Side-chain edits in a minibinder against RepL

An arginine projects from a loop between two strands of RepL, a replication/maintenance protein from Streptomycetaceae, and a 93-residue helical minibinder surrounds it with acidic and aromatic side chains. All structures and binding outcomes described here are computed, not measured.

Target sequence: MPHEVLGADGYALLSRYFARYVLPKALMSGEMTKLQCAVLSNIVGRAERGVANAIQREIADEIGTSRSNVSPALKHLAARNYIRSVGRGLWQLNPLIAYKGNGDEQQRFLAELRALALENGFPDTIGLSAVPNEKKEPPAC

Starting binder sequence: SPDEELIDKFWDADLNMEDEEFIEFLMNLSIEQLLVLFKNPDTKIASATFVVEAYEKNKDFKEFMSKLMKESPSLEKIFENKKKLKKLIKRLQ

Predicted starting complex, target first:
Amino acid sequence: MPHEVLGADGYALLSRYFARYVLPKALMSGEMTKLQCAVLSNIVGRAERGVANAIQREIADEIGTSRSNVSPALKHLAARNYIRSVGRGLWQLNPLIAYKGNGDEQQRFLAELRALALENGFPDTIGLSAVPNEKKEPPAC
Amino acid sequence: SPDEELIDKFWDADLNMEDEEFIEFLMNLSIEQLLVLFKNPDTKIASATFVVEAYEKNKDFKEFMSKLMKESPSLEKIFENKKKLKKLIKRLQ
């Protein structure tokens, strides 16, 4: 897309299932707090090809809170597999939530990860793969 | 379990320590603990990226890892795989 109409930073592909079912349920149930959602949203907006480069202070400044509030939020988001650390200050966004970049590039990245005998590394603890299909759904955790 | 405690300590160190302090945390790990971090689904990517980067940039850490890899062919083999993984992650940036 040579032209972006969605503002200075453009757009990302967002999972409709995440936006419709997972995030609203997490917020209404209290599994995700308002602060945790703000941190996740910041990471979604930062990510390039699925990885956000941000130290905790930068996130805190942008969302209007302290670093001491961001650290536990990141830990919670990681424990729930919304994100994972792939290095210091490097946060990989679960590709089933959102992706900014070429969809073919995302597929090639996932294929290379599998070829290195590594999984994509995101266990489905947030229910993204729980959409009904021909196969039986895994038990809720 | 000891593995769950190690994983928790790794994440707490990653989140709260500056780079030199974090490298020192890693230098206090045994071969067995490094293998756990390299293999566990929760830590295998992050540990790979940081350890390879530290190996490239920090002389004391490079000597530490080199000594351990001479003692453990398993660690050496996995570390070579982690170099490839770090290169893949760098392409995302």

That arginine is target R88. Each mutant is made from and compared with the parent, the best design up to that point.

The F22G and L85Y substitutions greatly reduce predicted affinity for the target. In the parent, binder F22 rests against target R88, and binder L85 against target L118. The mutant cannot be placed reliably, so lost packing at the glycine and crowding by the tyrosine are only possible causes.

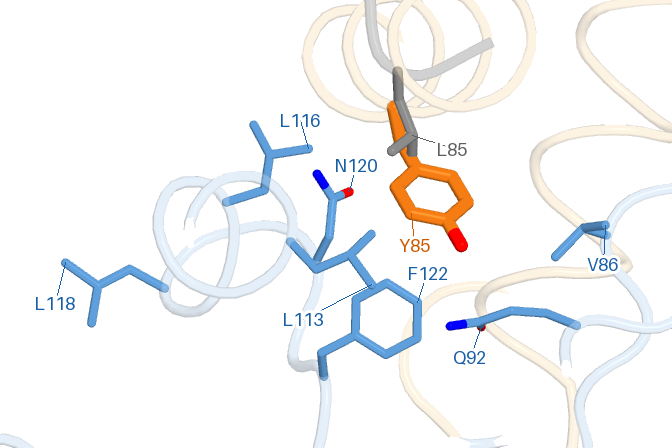
Binder L85Y, with the old side chain gray, the new one orange, and target residues including V86, L118 and F122 blue. Dashes in these pictures mark polar contacts in a single prediction; some don't hold up in repeat predictions, and the text doesn't count them.

Modeling suggests that, with A46L and L85K, the binder loses much of its affinity. The small binder A46 lies against target strand residues S85 and V86, where leucine may not fit, and lysine brings a charge to a hydrophobic contact. No dependable pose emerges to test either idea.

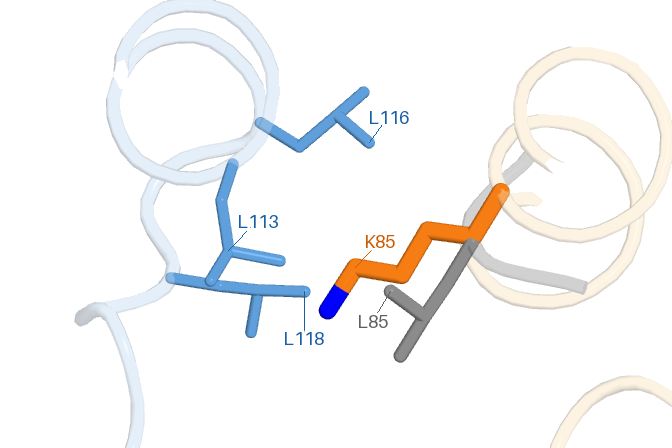
Binder L85K, laid onto the parent's pose, near target L113, L116 and L118.

Of the parent and the F22T/T49W mutant, the better predicted binder is the parent, by far. The edits remove a ring from beside target R88 and the threonine that hydrogen-bonds to the backbone of target V86. Tryptophan may be too bulky there, although the mutant's placement is uncertain.

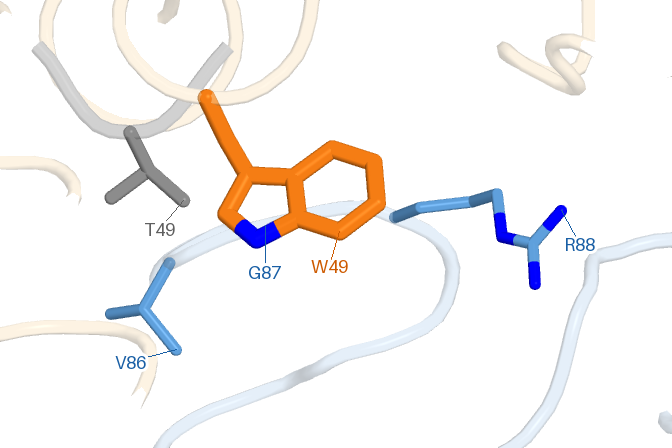
Binder T49W with target V86, G87 and R88.

The N16S and D19S substitutions sharply lower predicted affinity and leave no trustworthy pose. Binder N16 only grazes target R67 and S71, whereas binder D19 forms a salt bridge with target R88. Losing that charge pair is a plausible cause, but the edits are not separated.

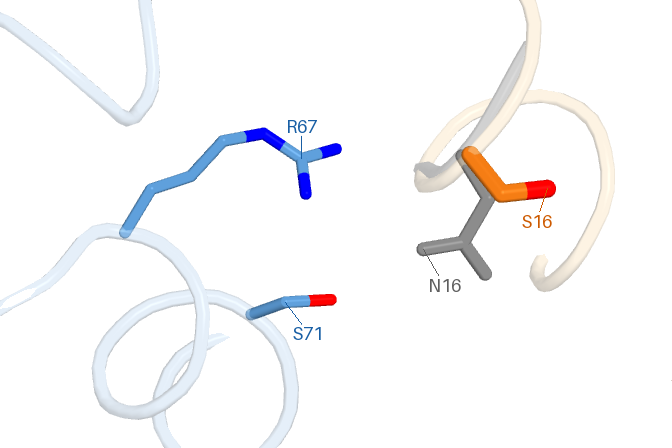
Binder N16S, laid onto the parent's pose, near target R67 and S71.

With L15A and T49E, the modeled binder suffers a large loss of affinity, and its position becomes uncertain. Binder L15 nestles among target L74, K75 and W91, a space alanine would probably underfill. Glutamate at 49 would put a charge where threonine meets the target backbone.

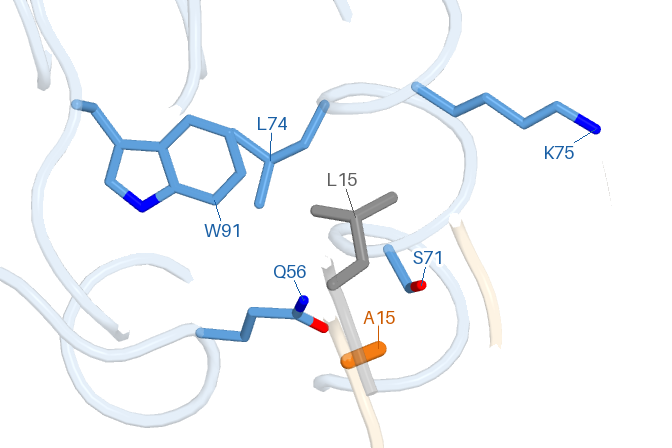
Binder L15A with target Q56, L74, K75 and W91.

Between the parent and the L85E/L88Q mutant, the prediction strongly favors the parent. Binder L85 touches target L118, while binder L88 covers target F109, E112 and L113. The mutant has no convincing pose, presumably because polar side chains suit this largely hydrophobic surface poorly.

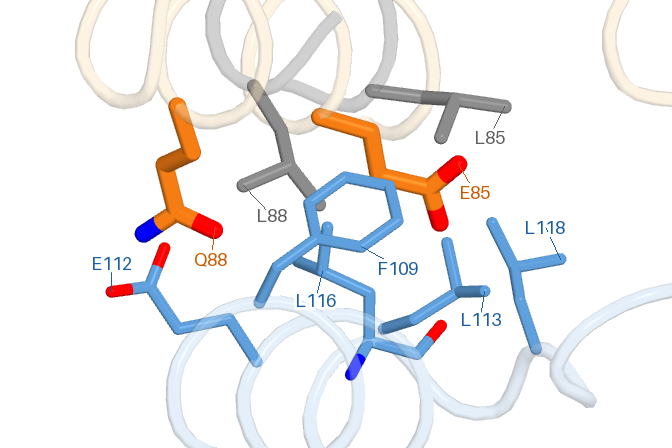
Binder L88Q and L85E, laid onto the parent's pose, near target F109, E112, L113 and L118.

The D8E and K44F substitutions greatly enhance predicted affinity, and this mutant becomes the parent. Binder D8 has no lasting target contact, but the longer E8 reaches a salt bridge with target K75. Binder position 44 trades target L118 for N120 and F122, and binder P41 now meets target F122 and I126, suggesting an enlarged hydrophobic patch. Binder N16 gains a hydrogen bond to target R67, while binder T49 loses its bond to target V86. Either edit could account for the improvement.

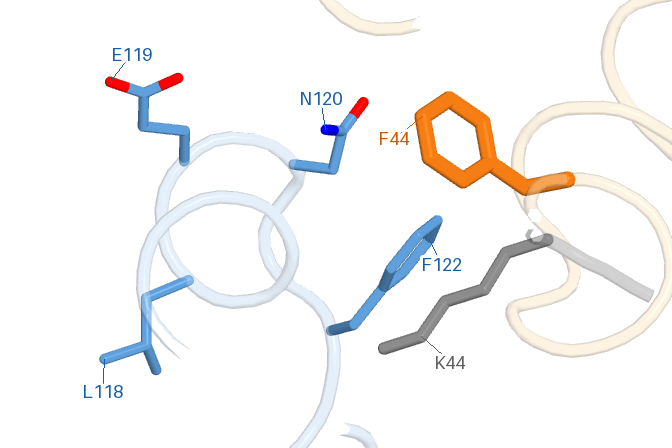
Binder K44F with target L118, E119, N120 and F122.

Modeling suggests that D12L with L85Y costs the binder much of its affinity. Leucine at 12 merely brushes target K75, giving up the aspartate's salt bridge. Binder position 85, which touches target L116 in this parent, instead meets target F122 and hydrogen-bonds to the backbone of target V86. These new contacts apparently do not offset the losses.

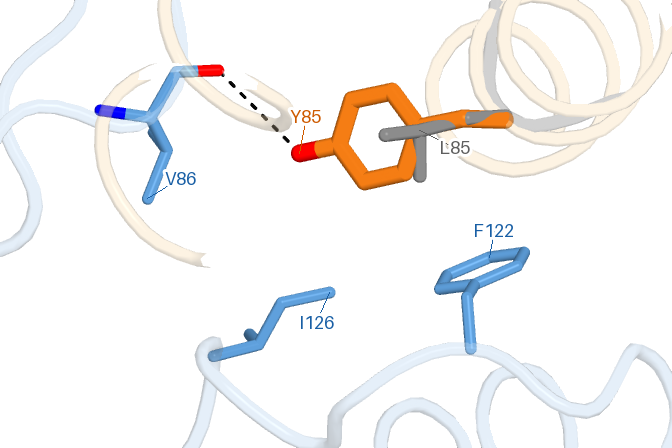
Binder L85Y, with the parent laid onto the new pose, near target V86, F122 and I126.

Of the parent and the D14E/F50Y mutant, the parent is expected to bind better. Binder E14 keeps the backbone hydrogen bond to target R88 but loses the salt bridge, while either ring at 50 leans on that arginine. The longer acid may hold its charge in the wrong place, though the tyrosine could also contribute.

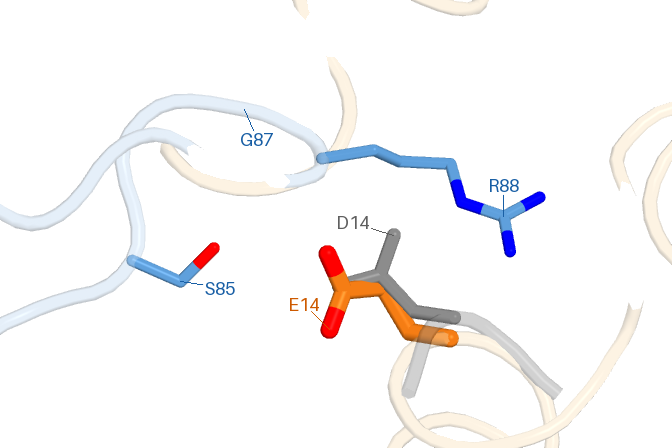
Binder D14E with target S85, G87 and R88.

The F22L and K82M substitutions enhance predicted affinity, and both are carried into a new parent. Binder L22 lies against target R88 as phenylalanine does, and neither side chain at 82 contacts the target steadily. The contacts do not explain the gain.

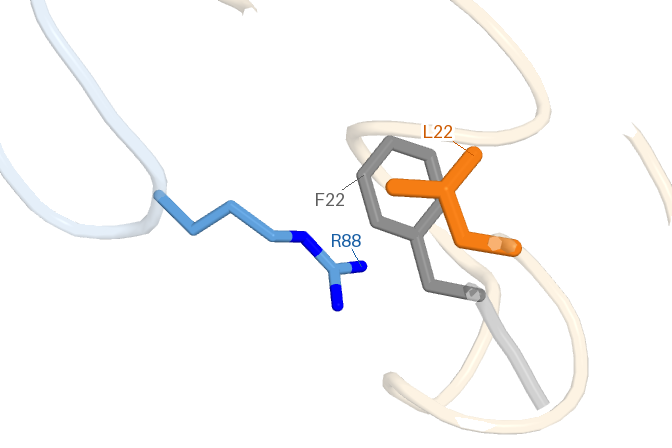
Binder F22L with target R88.

With L88F and I89F, the modeled binder loses affinity. Binder F89 adds target F109 to its contact with V86, but binder F88 lets go of target L113. Farther away, binder P41, D42 and F44 lose target I126, K136 and N120, respectively, as though the larger rings displace the neighboring helix.

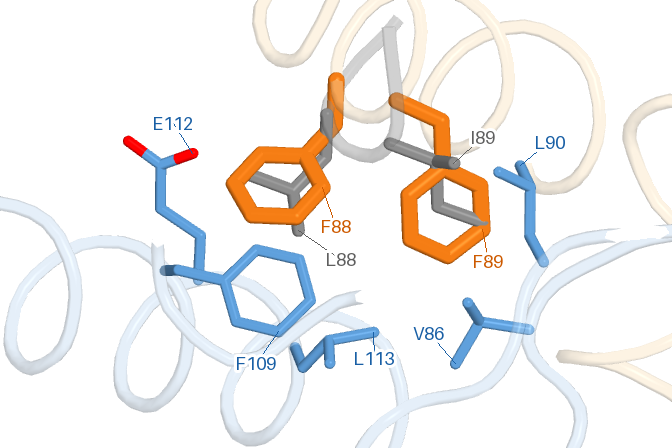
Binder L88F and I89F with target V86, F109, E112 and L113.

Between the parent and the L15F/N81L mutant, the better predicted binder is the parent. Binder F15 still touches target K75 and W91 but lacks the backbone hydrogen bonds to target Q56 and R67. Leucine at 81 cannot replace asparagine's hydrogen bond to target N120. The salt bridge from binder E8 to target K75 also disappears, so lost polar contacts may explain the decline.

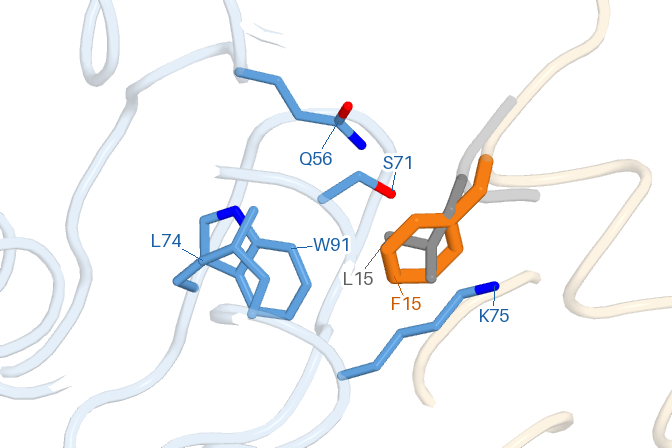
Binder L15F with target Q56, S71, K75 and W91.

The L15Y and L22W substitutions greatly reduce predicted affinity. Binder Y15 gains target L74 and shifts a backbone hydrogen bond from target R67 to S71, while binder W22 stays on target R88. Binder E8 and W11, however, lose target K75 and S85, suggesting that the added bulk unseats the first helix.

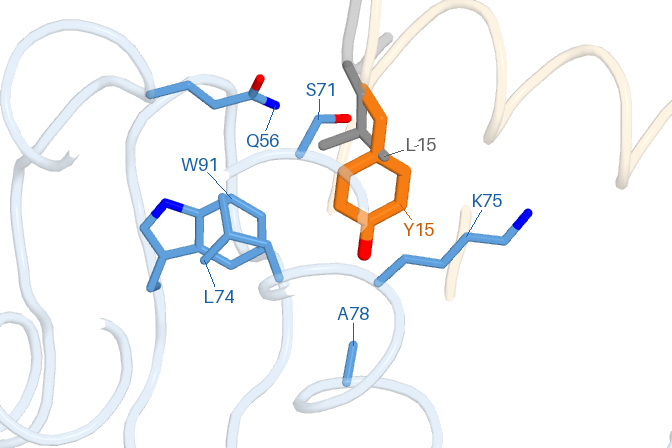
Binder L15Y with target Q56, S71, L74, K75 and W91.

Modeling suggests that, with A46V and L92V, affinity falls steeply. In the parent, binder A46 sits against target S85, and binder L92 against target V51 and F109. Valine may be too wide for the first site and too short for the second, but there is no reliable pose to confirm this.

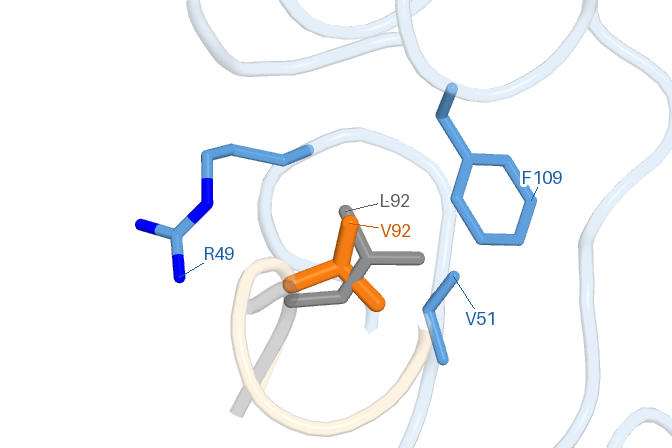
Binder L92V with target R49, V51 and F109.

Of the parent and the L22F/I78V mutant, the parent has the higher predicted affinity. The restored binder F22 still meets target R88, and either residue at 78 only skims target N120, although binder D42 loses its salt bridge with target K136. The result fits a preference for leucine at 22, but no mutant changes that position alone.

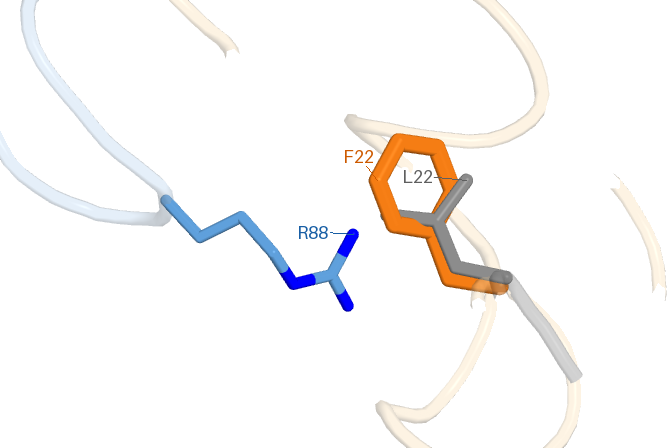
Binder L22F with target R88.

The K77N and L85M substitutions are about neutral for predicted affinity, so the parent stays. Binder M85 keeps target L116 and adds L113, while binder N77 gives up a faint contact with target E119 and binder F44 loses target N120. Flexible, nonpolar methionine seems an adequate stand-in for leucine.

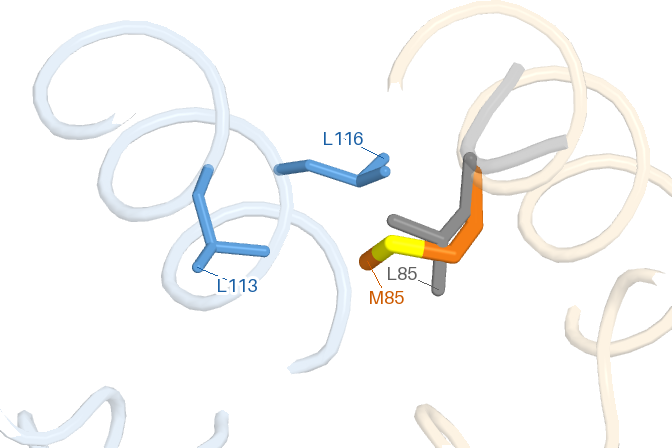
Binder L85M with target L113 and L116.

With F44P and L88Y, the modeled binder loses affinity. Binder P44 keeps target F122 but not N120, and binder Y88 exchanges target L113 for L116. Binder P41 also parts from target F122 and I126, perhaps because the new proline distorts their shared helix in the binder.

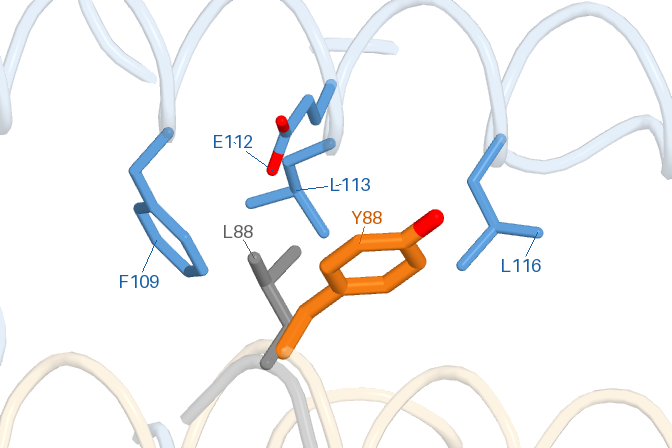
Binder L88Y with target F109, E112, L113 and L116.

The best design overall carries D8E, F22L, K44F and K82M. Its interface is modeled with confidence, and it is predicted to bind far better than the starting design.

Final binder sequence: SPDEELIEKFWDADLNMEDEELIEFLMNLSIEQLLVLFKNPDTFIASATFVVEAYEKNKDFKEFMSKLMKESPSLEKIFENMKKLKKLIKRLQ

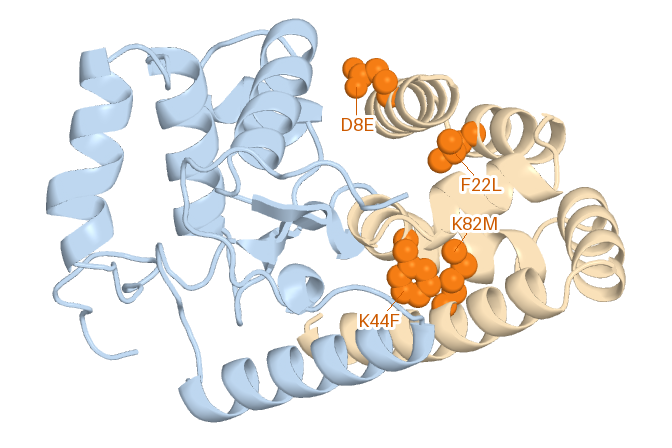
The final complex, with the target pale blue, the binder pale orange and the side chains changed from the start as orange spheres.

The predictions favor a binder that meets RepL's basic residues with acids of suitable reach: binder E8 and D12 for target K75, and binder D14 and D19 for target R88, with binder L22 and F50 alongside the arginine. They also favor nonpolar cover for target F122, supplied by binder P41 and F44. Aliphatic side chains suit the other hydrophobic sites, with binder L15 on target W91, leucine or methionine at 85 on target L116, and binder L88 and L92 around target F109. Binder A46 appears best kept small beside the target strand.

Because the edits come in pairs, the warnings for individual positions are inferences. The predictions disfavor aromatic rings at binder positions 15, 85 and 88, charged or polar replacements at 85 and 88, very small or very large side chains at 22, proline at 44, and removal of the acids facing target K75 and R88.